# Side-chain swaps in an antibody Fv against an SgcJ/EcaC family oxidoreductase

This site on an SgcJ/EcaC family oxidoreductase posed a mixed chemical problem: covering a hydrophobic loop and neighbouring helices while accommodating acidic side chains and exposed backbone. Every structure and effect described here came from computational prediction of the interface, not from measurement.

Target sequence: MDAEALVDRFVAAWSRLDADELAGYFAEDAVYHNIPIMPVSGRAAIRDFIAAFVEPYSGAHFTVHRQAANGNVVLNERTDTFTFADGGTLDILVTGVFEIENGEIRAWRDYFDLTAVTDALAEHAAPATPGNA

Starting Fv: VH: DVQLQESGPSLVKPSQTLSLTCSVTGDSDPHYVISWIRKFPGNRLEYMGYVFNDEDKYYNPSLKSRISITRDTSKNQYYLDLNSVTTEDTATYYCANQFRGYWGQGTLVTVSA VL: DIVLTQSPATLSVTPGNSVSLSCRASQSVLNFLHWYQQKSHESPRLLIKATTIRDSGIPSRFSGSGSGTDFTLSINSVETEDFGMYFCQQSLMPPITFGGGTKLEIK

Co-folded model of the target and the binder:
């Protein structure tokens, strides 16, 4: 499977919000780096990171606006939309770089404005679960 | 079994450079994200920074230009250099892969005239 | 910088009883809040990652909850081996920061 086709499937898979499925796209020693924060190394740690990240949402949809590849490196510009249980949304404008090796994601770097994300989350300040706040 | 071990001097004079080594053993994959964390007297922990490669590293702004964290993948070793130390840099220094839960034993470094 | 405030500073408990340790962040850290245990003369040990996920080999009596700015580590039926320091850490917003710790001690 070529690198773009793999990335296309991976991007589409986010709509299922399944951390185990998503982690399965990564090499065992892969690195997932949301550039404004600390990188996460290893498939098991990436699975746990994704599970924590998606936990507050009931839906996701990644819209790819532009994509290009150079060999096993894929770059895209996209809007990642996450939907809360109450129907509110978080849109994140992202530029991503994917390094594909042996049919797996070896590295994934996402570049975005973290302050914009945290400000949007603060405006959508709903109680998370009954047992904590 | 993955093991991290800090090594280096236990005593450093003010204004000198503190240099520590983190050696990683027990894993055939040398591609870790290694953090340096220090614990001051009084149990305060401070995250110093991490290294993965030349383009993917981070230094705590509180340490400004005094800190350098580097790696040698052929030796599976990671290095901390902290310049111009003062007595306020006295601490136990740890290297860690935090998300994998691997921490070294720590090495106490005292900065004293 | 995101400040993590842990309370209480010290918690005395009789083994067999349950306790809860609080960590509050000065701004939201989403679910990127982790818990560490550090016993005397040992290095920190990761207990809970990403608010709720126990690290491998951590007993089920440890659990984490919370989100955003308010987080709790719960220890059901404290055992004598659980005494020591507990730290929270956030990994969302650089610089990465730790809480000041809670000391769990025998009553």
């Amino acid at each position: 499977m070529d690198a773009e086709a793999l990335v296309d499937r991976f991007v589409a898979a986010w709509s299922r919000l399944d951390a185990d499925e998503l982690a399965g796209y990564f090499a065992e020693d892969a690195v997932y780096h949301n550039i404004p924060i600390m990188p996460v190394s290893g498939r098991a740690a990436i699975r746990d990171f994704i599970a924590a990240f998606v936990e507050p949402y009931s839906g996701a949809h990644f819209t790819v606006h532009r994509q290009a590849a150079n060999g096993n490196v894929v770059l895209n510009e996209r809007t990642d939309t996450f939907t809360f249980a109450d129907g509110g949304t978080l849109d994140i404008l992202v530029t991503g770089v994917f390094e594909i090796e042996n049919g797996e994601i070896r590295a994934w770097r996402d570049y975005f404005d973290l302050t914009a994300v945290t400000d949007a989350l603060a405006e959508h300040a709903a109680p998370a679960t009954p047992g904590n706040a | 079994d993955v093991q991290l071990q800090e090594s280096g001097p236990s005593l450093v004079k003010p204004s000198q450079t503190l240099s520590l080594t983190c050696s990683v053993t027990g894993d055939s994959d040398p591609h870790y994200v290694i953090s340096w964390i220090r614990k001051f007297p009084g149990n305060r922990l401070e995250y110093m920074g991490y290294v993965f490669n030349d383009e993917d590293k981070y230094y705590n702004p509180s340490l400004k230009s005094r800190i350098s964290i580097t790696r040698d993948t052929s030796k599976n070793q990671y290095y901390l250099d902290l310049n111009s130390v003062t007595t306020e840099d006295t601490a136990t220094y740890y290297c860690a892969n935090q998300f994998r839960g691997y921490w070294g034993q720590g090495t106490l470094v005292t900065v004293s005239a | 910088d995101i400040v993590l405030t842990q309370s209480p500073a010290t918690l005395s408990v009789t083994p067999g009883n349950s306790v809860s340790l609080s960590c509050r962040a000065s701004q939201s850290v989403l679910n990127f809040l982790h818990w560490y245990q550090q016993k005397s003369h040992e290095s920190p040990r990761l207990l809970i990652k990403a608010t709720t996920i126990r690290d491998s080999g951590i007993p089920s009596r440890f659990s984490g909850s919370g989100s955003g700015t308010d987080f709790t580590l719960s220890i059901n039926s404290v055992e004598t081996e659980d005494f020591g320091m507990y730290f929270c850490q956030q990994s969302l917003m650089p610089p990465i920061t730790f809480g000041g710790g809670t000391k769990l001690e025998i009553k």

HC and LC mark the antibody's heavy and light chains, each numbered sequentially.

## HC Val33Ser and LC Leu30Phe

Together, HC Val33Ser and LC Leu30Phe were predicted to diminish binding sharply relative to the start. In CDR-H1, valine had packed against target Pro39, which serine only grazed. The CDR-L1 phenylalanine kept leucine's contact with target Leu121 and added Thr118, but LC Asn31 lost its hydrogen bond to target Glu55.

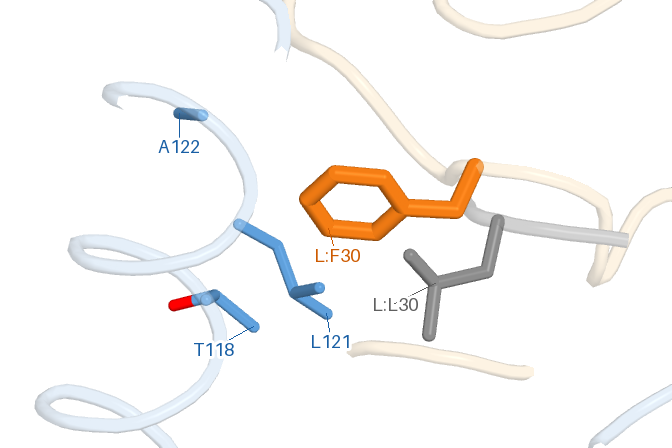
LC Leu30Phe near target Thr118 and Leu121, with the old side chain gray, the new one orange and target residues blue. The close-ups each come from a single predicted structure, whose polar contacts are dashed; the text follows the consensus of the predictions, so the two can differ.

## HC Asp29Asn and LC Met93Phe

HC Asp29Asn with LC Met93Phe was predicted to be neutral. Asparagine removed a like-charge pairing between CDR-H1 and target Asp29 but made no steady contact. In CDR-L3, phenylalanine retained target Leu114 and reached Thr118, to no net benefit.

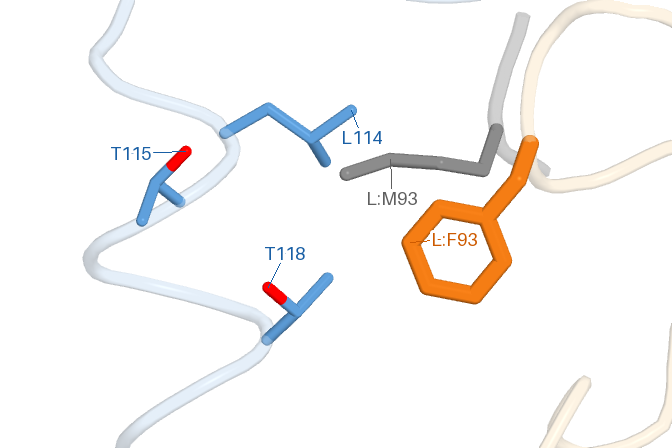
LC Met93Phe beside target Leu114 and Thr118.

## HC Asp29Ser and LC Ser91Asp

Predicted binding hardly changed with HC Asp29Ser and LC Ser91Asp. The like-charge pairing again disappeared, while the CDR-L3 aspartate, like the serine before it, only brushed target Ile37. LC Phe32 traded target Phe53 for Ile37, and the hydrogen bond to target Glu55 was lost.

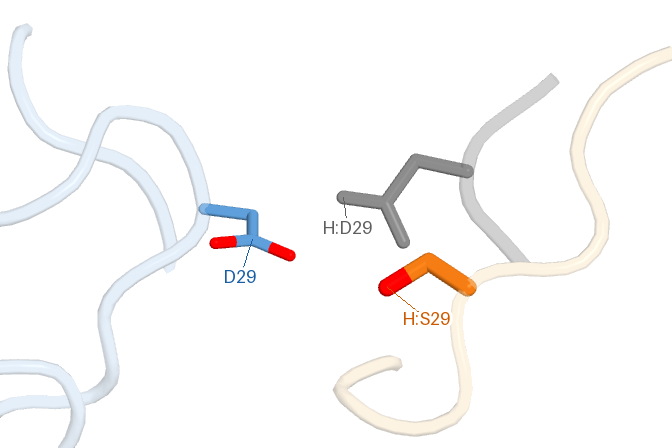
HC Asp29Ser beside target Asp29.

## HC Tyr50Trp and LC Phe32Glu

Combining HC Tyr50Trp and LC Phe32Glu was also predicted to be neutral. Tryptophan preserved CDR-H2's packing on target Met38 and Pro39, as another broad aromatic might. The CDR-L1 glutamate still lay against target Phe49 but gave up Phe53.

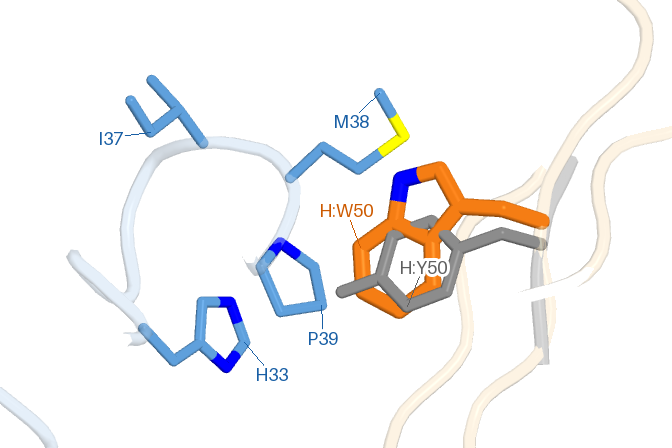
HC Tyr50Trp near target Met38 and Pro39.

## HC Asp29Phe, HC Tyr50Val, LC Leu30Arg and LC Phe32Met

The design carrying HC Asp29Phe, HC Tyr50Val, LC Leu30Arg and LC Phe32Met was predicted to be strongly deleterious. It replaced side chains that had covered target Met38, Pro39, Phe49, Phe53 and Leu121. No reliable binding arrangement emerged, so new contacts could not be interpreted.

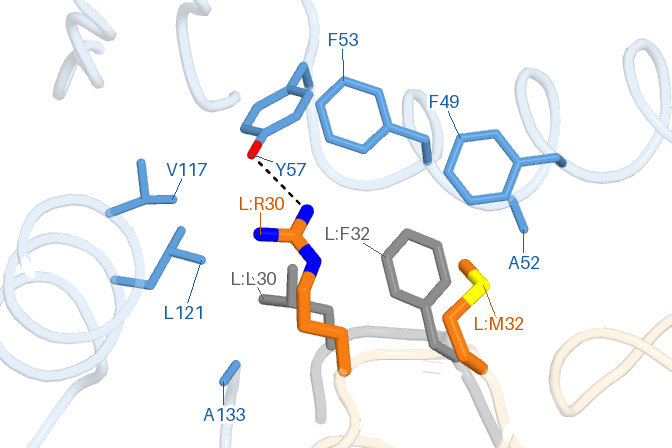
LC Phe32Met and Leu30Arg with target Phe49, Phe53 and Leu121.

## HC Tyr50Gly, HC Asp56Asn, HC Phe99Leu and LC Met93Ile

HC Tyr50Gly, Asp56Asn and Phe99Leu with LC Met93Ile left predicted binding about level. The HC positions lost their hold on target Met38, Pro39, His33 and Val40, while isoleucine kept target Leu114. The antibody shifted, bringing HC Phe52 onto target Pro39 and HC Tyr58 onto Met38; these substitute rings may have compensated.

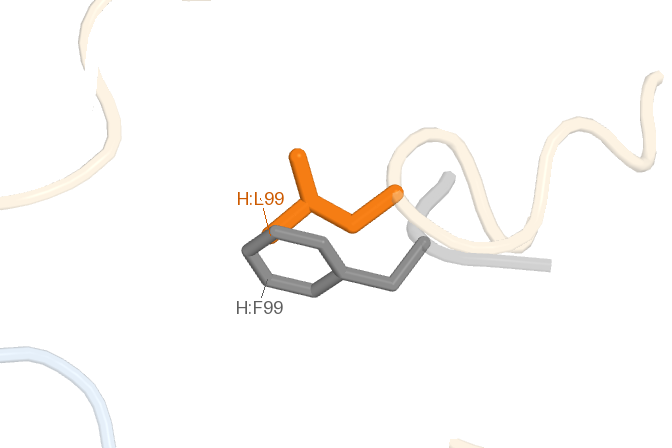
HC Phe99Leu, with the old binder laid onto the new pose and no target residue close enough to draw.

## HC His31Asn and LC Leu30Ser

HC His31Asn plus LC Leu30Ser was predicted to boost binding and became the best design so far. Histidine had only skimmed the target. The CDR-H1 asparagine hydrogen-bonded to the backbone of target Asp29, and its own backbone bonded to target Ser41. Serine relinquished most contact with target Leu121, while LC Met93 gained target Thr118. The new polar bonds plausibly helped, although neither swap was tested alone.

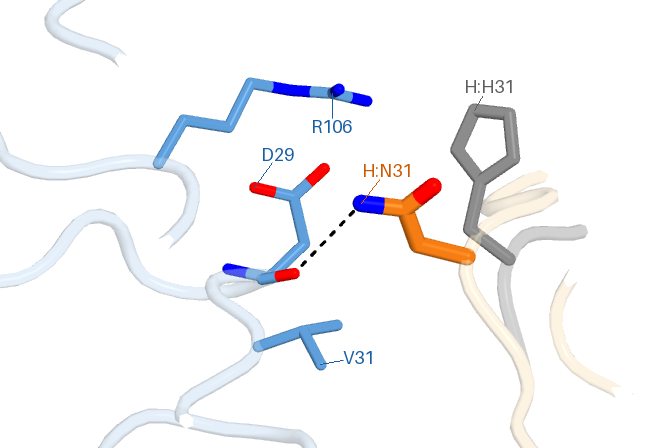
HC His31Asn near target Asp29, Val31 and Arg106.

## HC Phe99Met and HC Arg100Leu

On that background, HC Phe99Met and Arg100Leu were predicted to be beneficial, and both were carried forward. Methionine loosened phenylalanine's packing on target Met38; leucine lost arginine's faint contact with target Gly42. However, HC Gln98 now hydrogen-bonded to the backbone of target Ser41, and HC Val33 reached target Met38. The swaps may have worked indirectly, letting CDR-H3 settle against this loop.

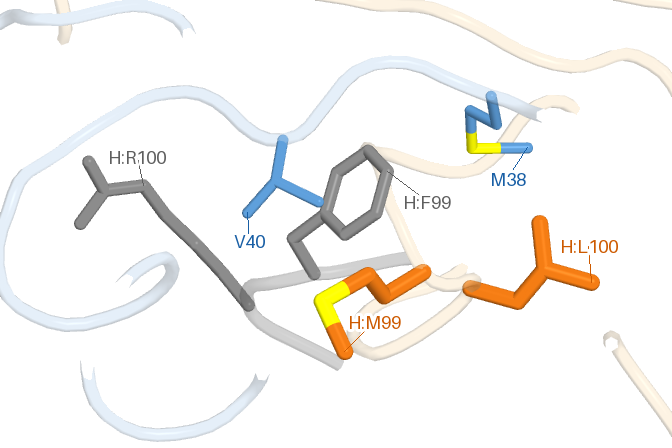
HC Phe99Met and Arg100Leu near target Met38 and Val40, with the old binder laid onto the new pose.

## HC Gln98Asn and LC Pro94Leu

Adding HC Gln98Asn and LC Pro94Leu was predicted to be neutral, so the best design so far stood. The shorter amide kept the bond to target Ser41 but lost packing there and on Val40. In CDR-L3, leucine retained proline's contact with target Ile37 but not Leu114.

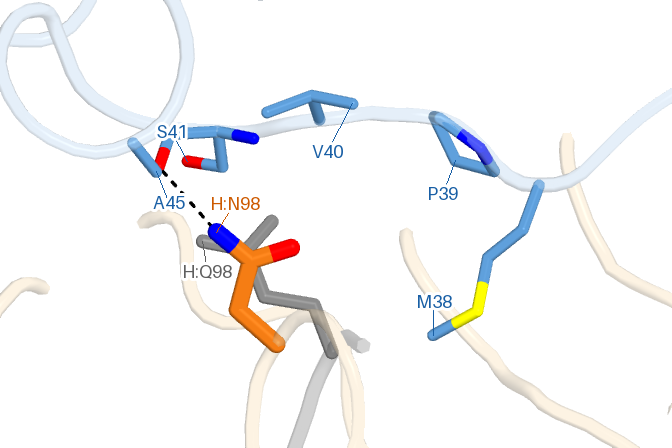
HC Gln98Asn beside target Val40 and Ser41.

## HC Phe52Leu, HC Gln98Asn, LC Leu92Met and LC Pro94Leu

A boost in binding was predicted for HC Phe52Leu and Gln98Asn with LC Leu92Met and Pro94Leu, making this the best design so far. HC Leu52 kept target Val31 but released Pro39; LC Met92 kept target Thr118 but released Leu121. LC Leu94 again met target Ile37, and HC Asn98 now packed on target Val40 and Ser41 while retaining its hydrogen bond. Comparison with the previous design pointed to the swaps at HC 52, LC 92 or both, though their reduced contacts did not explain the gain.

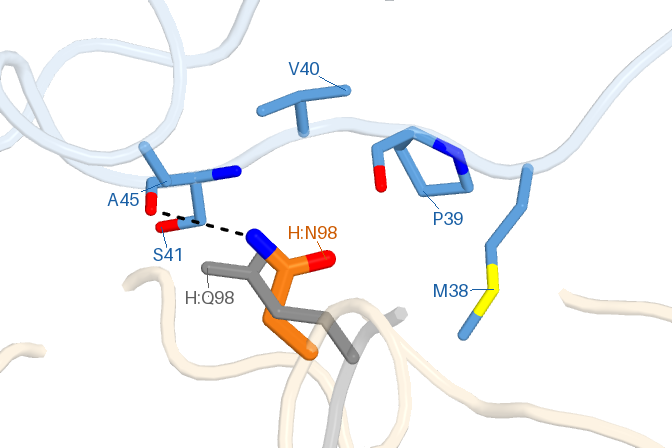
HC Gln98Asn with target Pro39, Val40 and Ser41.

## HC Asn31Trp and HC Asp56Tyr

HC Asn31Trp and Asp56Tyr were predicted to leave binding essentially unchanged and were not kept. Tryptophan preserved the main-chain bond to target Ser41 but lost the Asp29 bond and Val31 packing. In CDR-H2, tyrosine exchanged a hydrogen bond to target His33 for one to Arg109 and packed on His33, Ile35 and Arg109. Gains and losses may have cancelled.

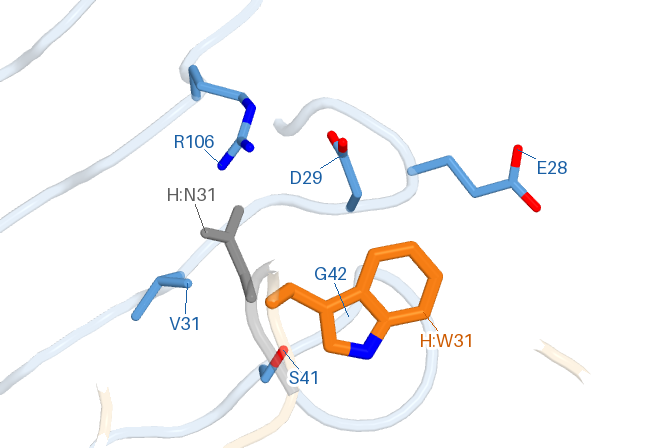
HC Asn31Trp near target Asp29, Val31 and Ser41.

## HC Tyr50Leu, HC Asp56Thr, LC Ser30Thr and LC Asn31Glu

HC Tyr50Leu and Asp56Thr with LC Ser30Thr and Asn31Glu were predicted to diminish binding greatly. Leucine scarcely reached target Met38 and Pro39, neither threonine made steady contact, and hydrogen bonds to target His33 and the Ala52 backbone vanished. The antibody moved, also breaking HC Asn31's hydrogen bonds.

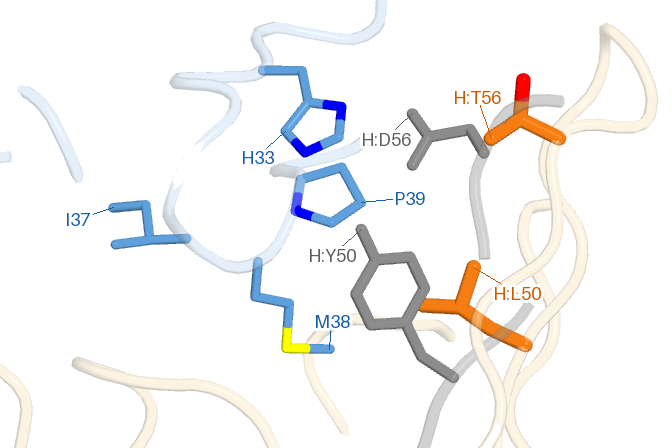
HC Tyr50Leu and Asp56Thr near target His33, Met38 and Pro39.

## HC Tyr50Met and LC Leu94Ala

The pairing of HC Tyr50Met and LC Leu94Ala was predicted to be highly deleterious. Methionine still packed on target Met38 and Pro39, and alanine on Ile37, yet the pose shifted and HC Asn31 lost its hydrogen bonds. Hydrophobic contact alone apparently did not preserve the alignment.

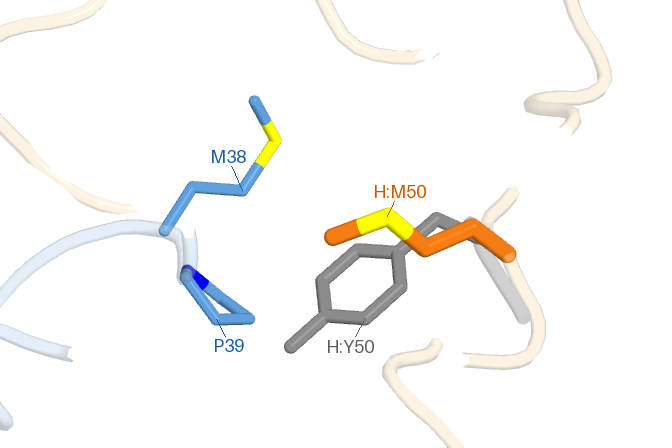
HC Tyr50Met near target Met38 and Pro39, with the old binder laid onto the new pose.

## HC Tyr50Thr and HC Leu100Val

Predicted binding fell steeply with HC Tyr50Thr and Leu100Val. Threonine reached target Met38 but not Pro39, valine lost leucine's slight touch on Met38, and HC Asp56 no longer bonded to target His33. HC Leu52 moved onto target Pro39, evidently without making up the difference.

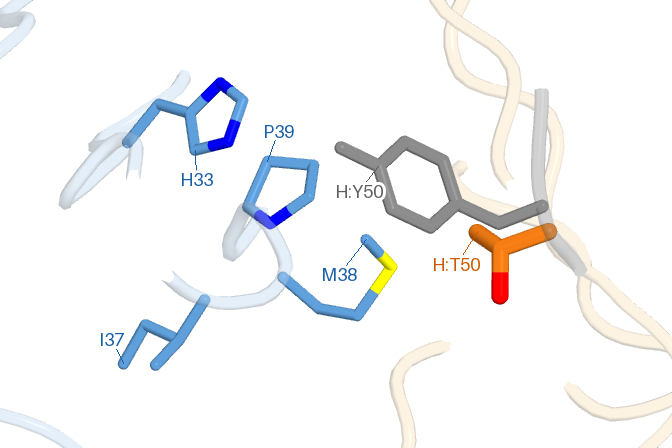
HC Tyr50Thr near target His33, Met38 and Pro39.

## HC Tyr50Gln, HC Asp56Thr, LC Phe32Asn and LC Leu94Trp

HC Tyr50Gln and Asp56Thr with LC Phe32Asn and Leu94Trp were predicted to diminish binding severely. The small amides only grazed target Met38 and Phe49, where aromatic rings had packed, and threonine lost the bond to target His33. Tryptophan met target Met38 instead of Ile37, and the displaced antibody lost HC Asn31's hydrogen bonds.

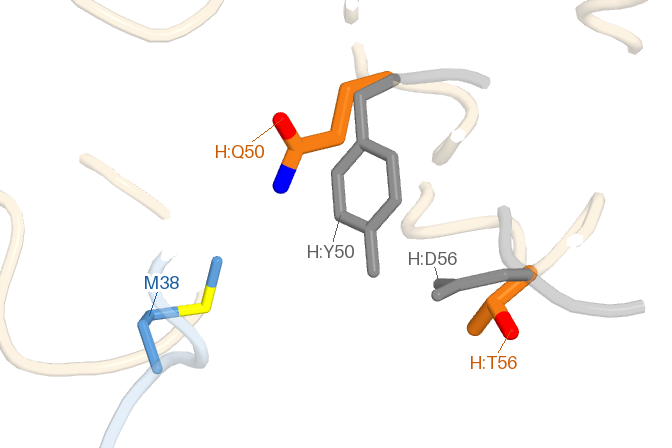
HC Tyr50Gln and Asp56Thr near target Met38, with the old binder laid onto the new pose.

## The best design

The best design combined HC His31Asn, Phe52Leu, Gln98Asn, Phe99Met and Arg100Leu with LC Leu30Ser, Leu92Met and Pro94Leu. It was predicted to bind far better than the start, with a confidently modelled interface.

Final Fv: VH: DVQLQESGPSLVKPSQTLSLTCSVTGDSDPNYVISWIRKFPGNRLEYMGYVLNDEDKYYNPSLKSRISITRDTSKNQYYLDLNSVTTEDTATYYCANNMLGYWGQGTLVTVSA VL: DIVLTQSPATLSVTPGNSVSLSCRASQSVSNFLHWYQQKSHESPRLLIKATTIRDSGIPSRFSGSGSGTDFTLSINSVETEDFGMYFCQQSMMLPITFGGGTKLEIK

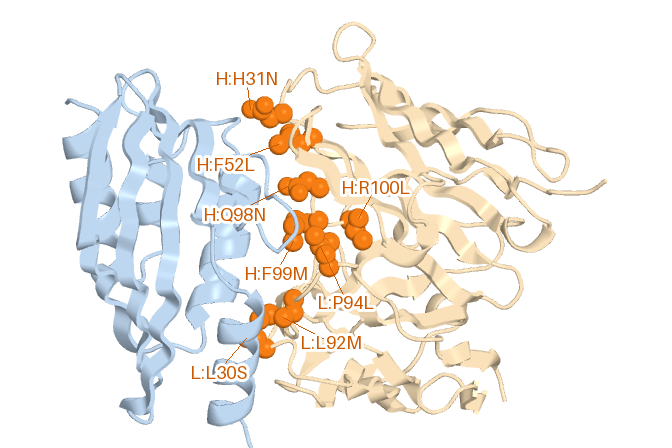
The final complex, with the target pale blue, the binder pale orange and changed side chains as orange spheres.

## What this target wants

The predictions favored hydrophobic cover over target Met38 and Pro39, supplied by HC Val33 and an aromatic at HC 50, flanked by amides at HC 31 and 98 bonding to the backbone of target Asp29 and Ser41. HC Leu52 covered target Val31, and HC Asp56 bonded to His33.

They also favored a nonpolar CDR-L3, with LC Met92, Met93 and Leu94 against target Thr118, Leu114 and Ile37. LC Phe32 covered target Phe49 and Phe53, LC Asn31 bonded to the backbone of target Ala52, and framework LC Lys49 formed a salt bridge with target Asp48.

The clearest thing to avoid was a non-aromatic residue at HC 50. Those designs were all predicted to bind much worse, except the glycine design, where other rings took over, though each carried additional swaps. Bulk at LC 30 also accompanied predicted losses, and designs that removed the charge at HC 29 showed no gain.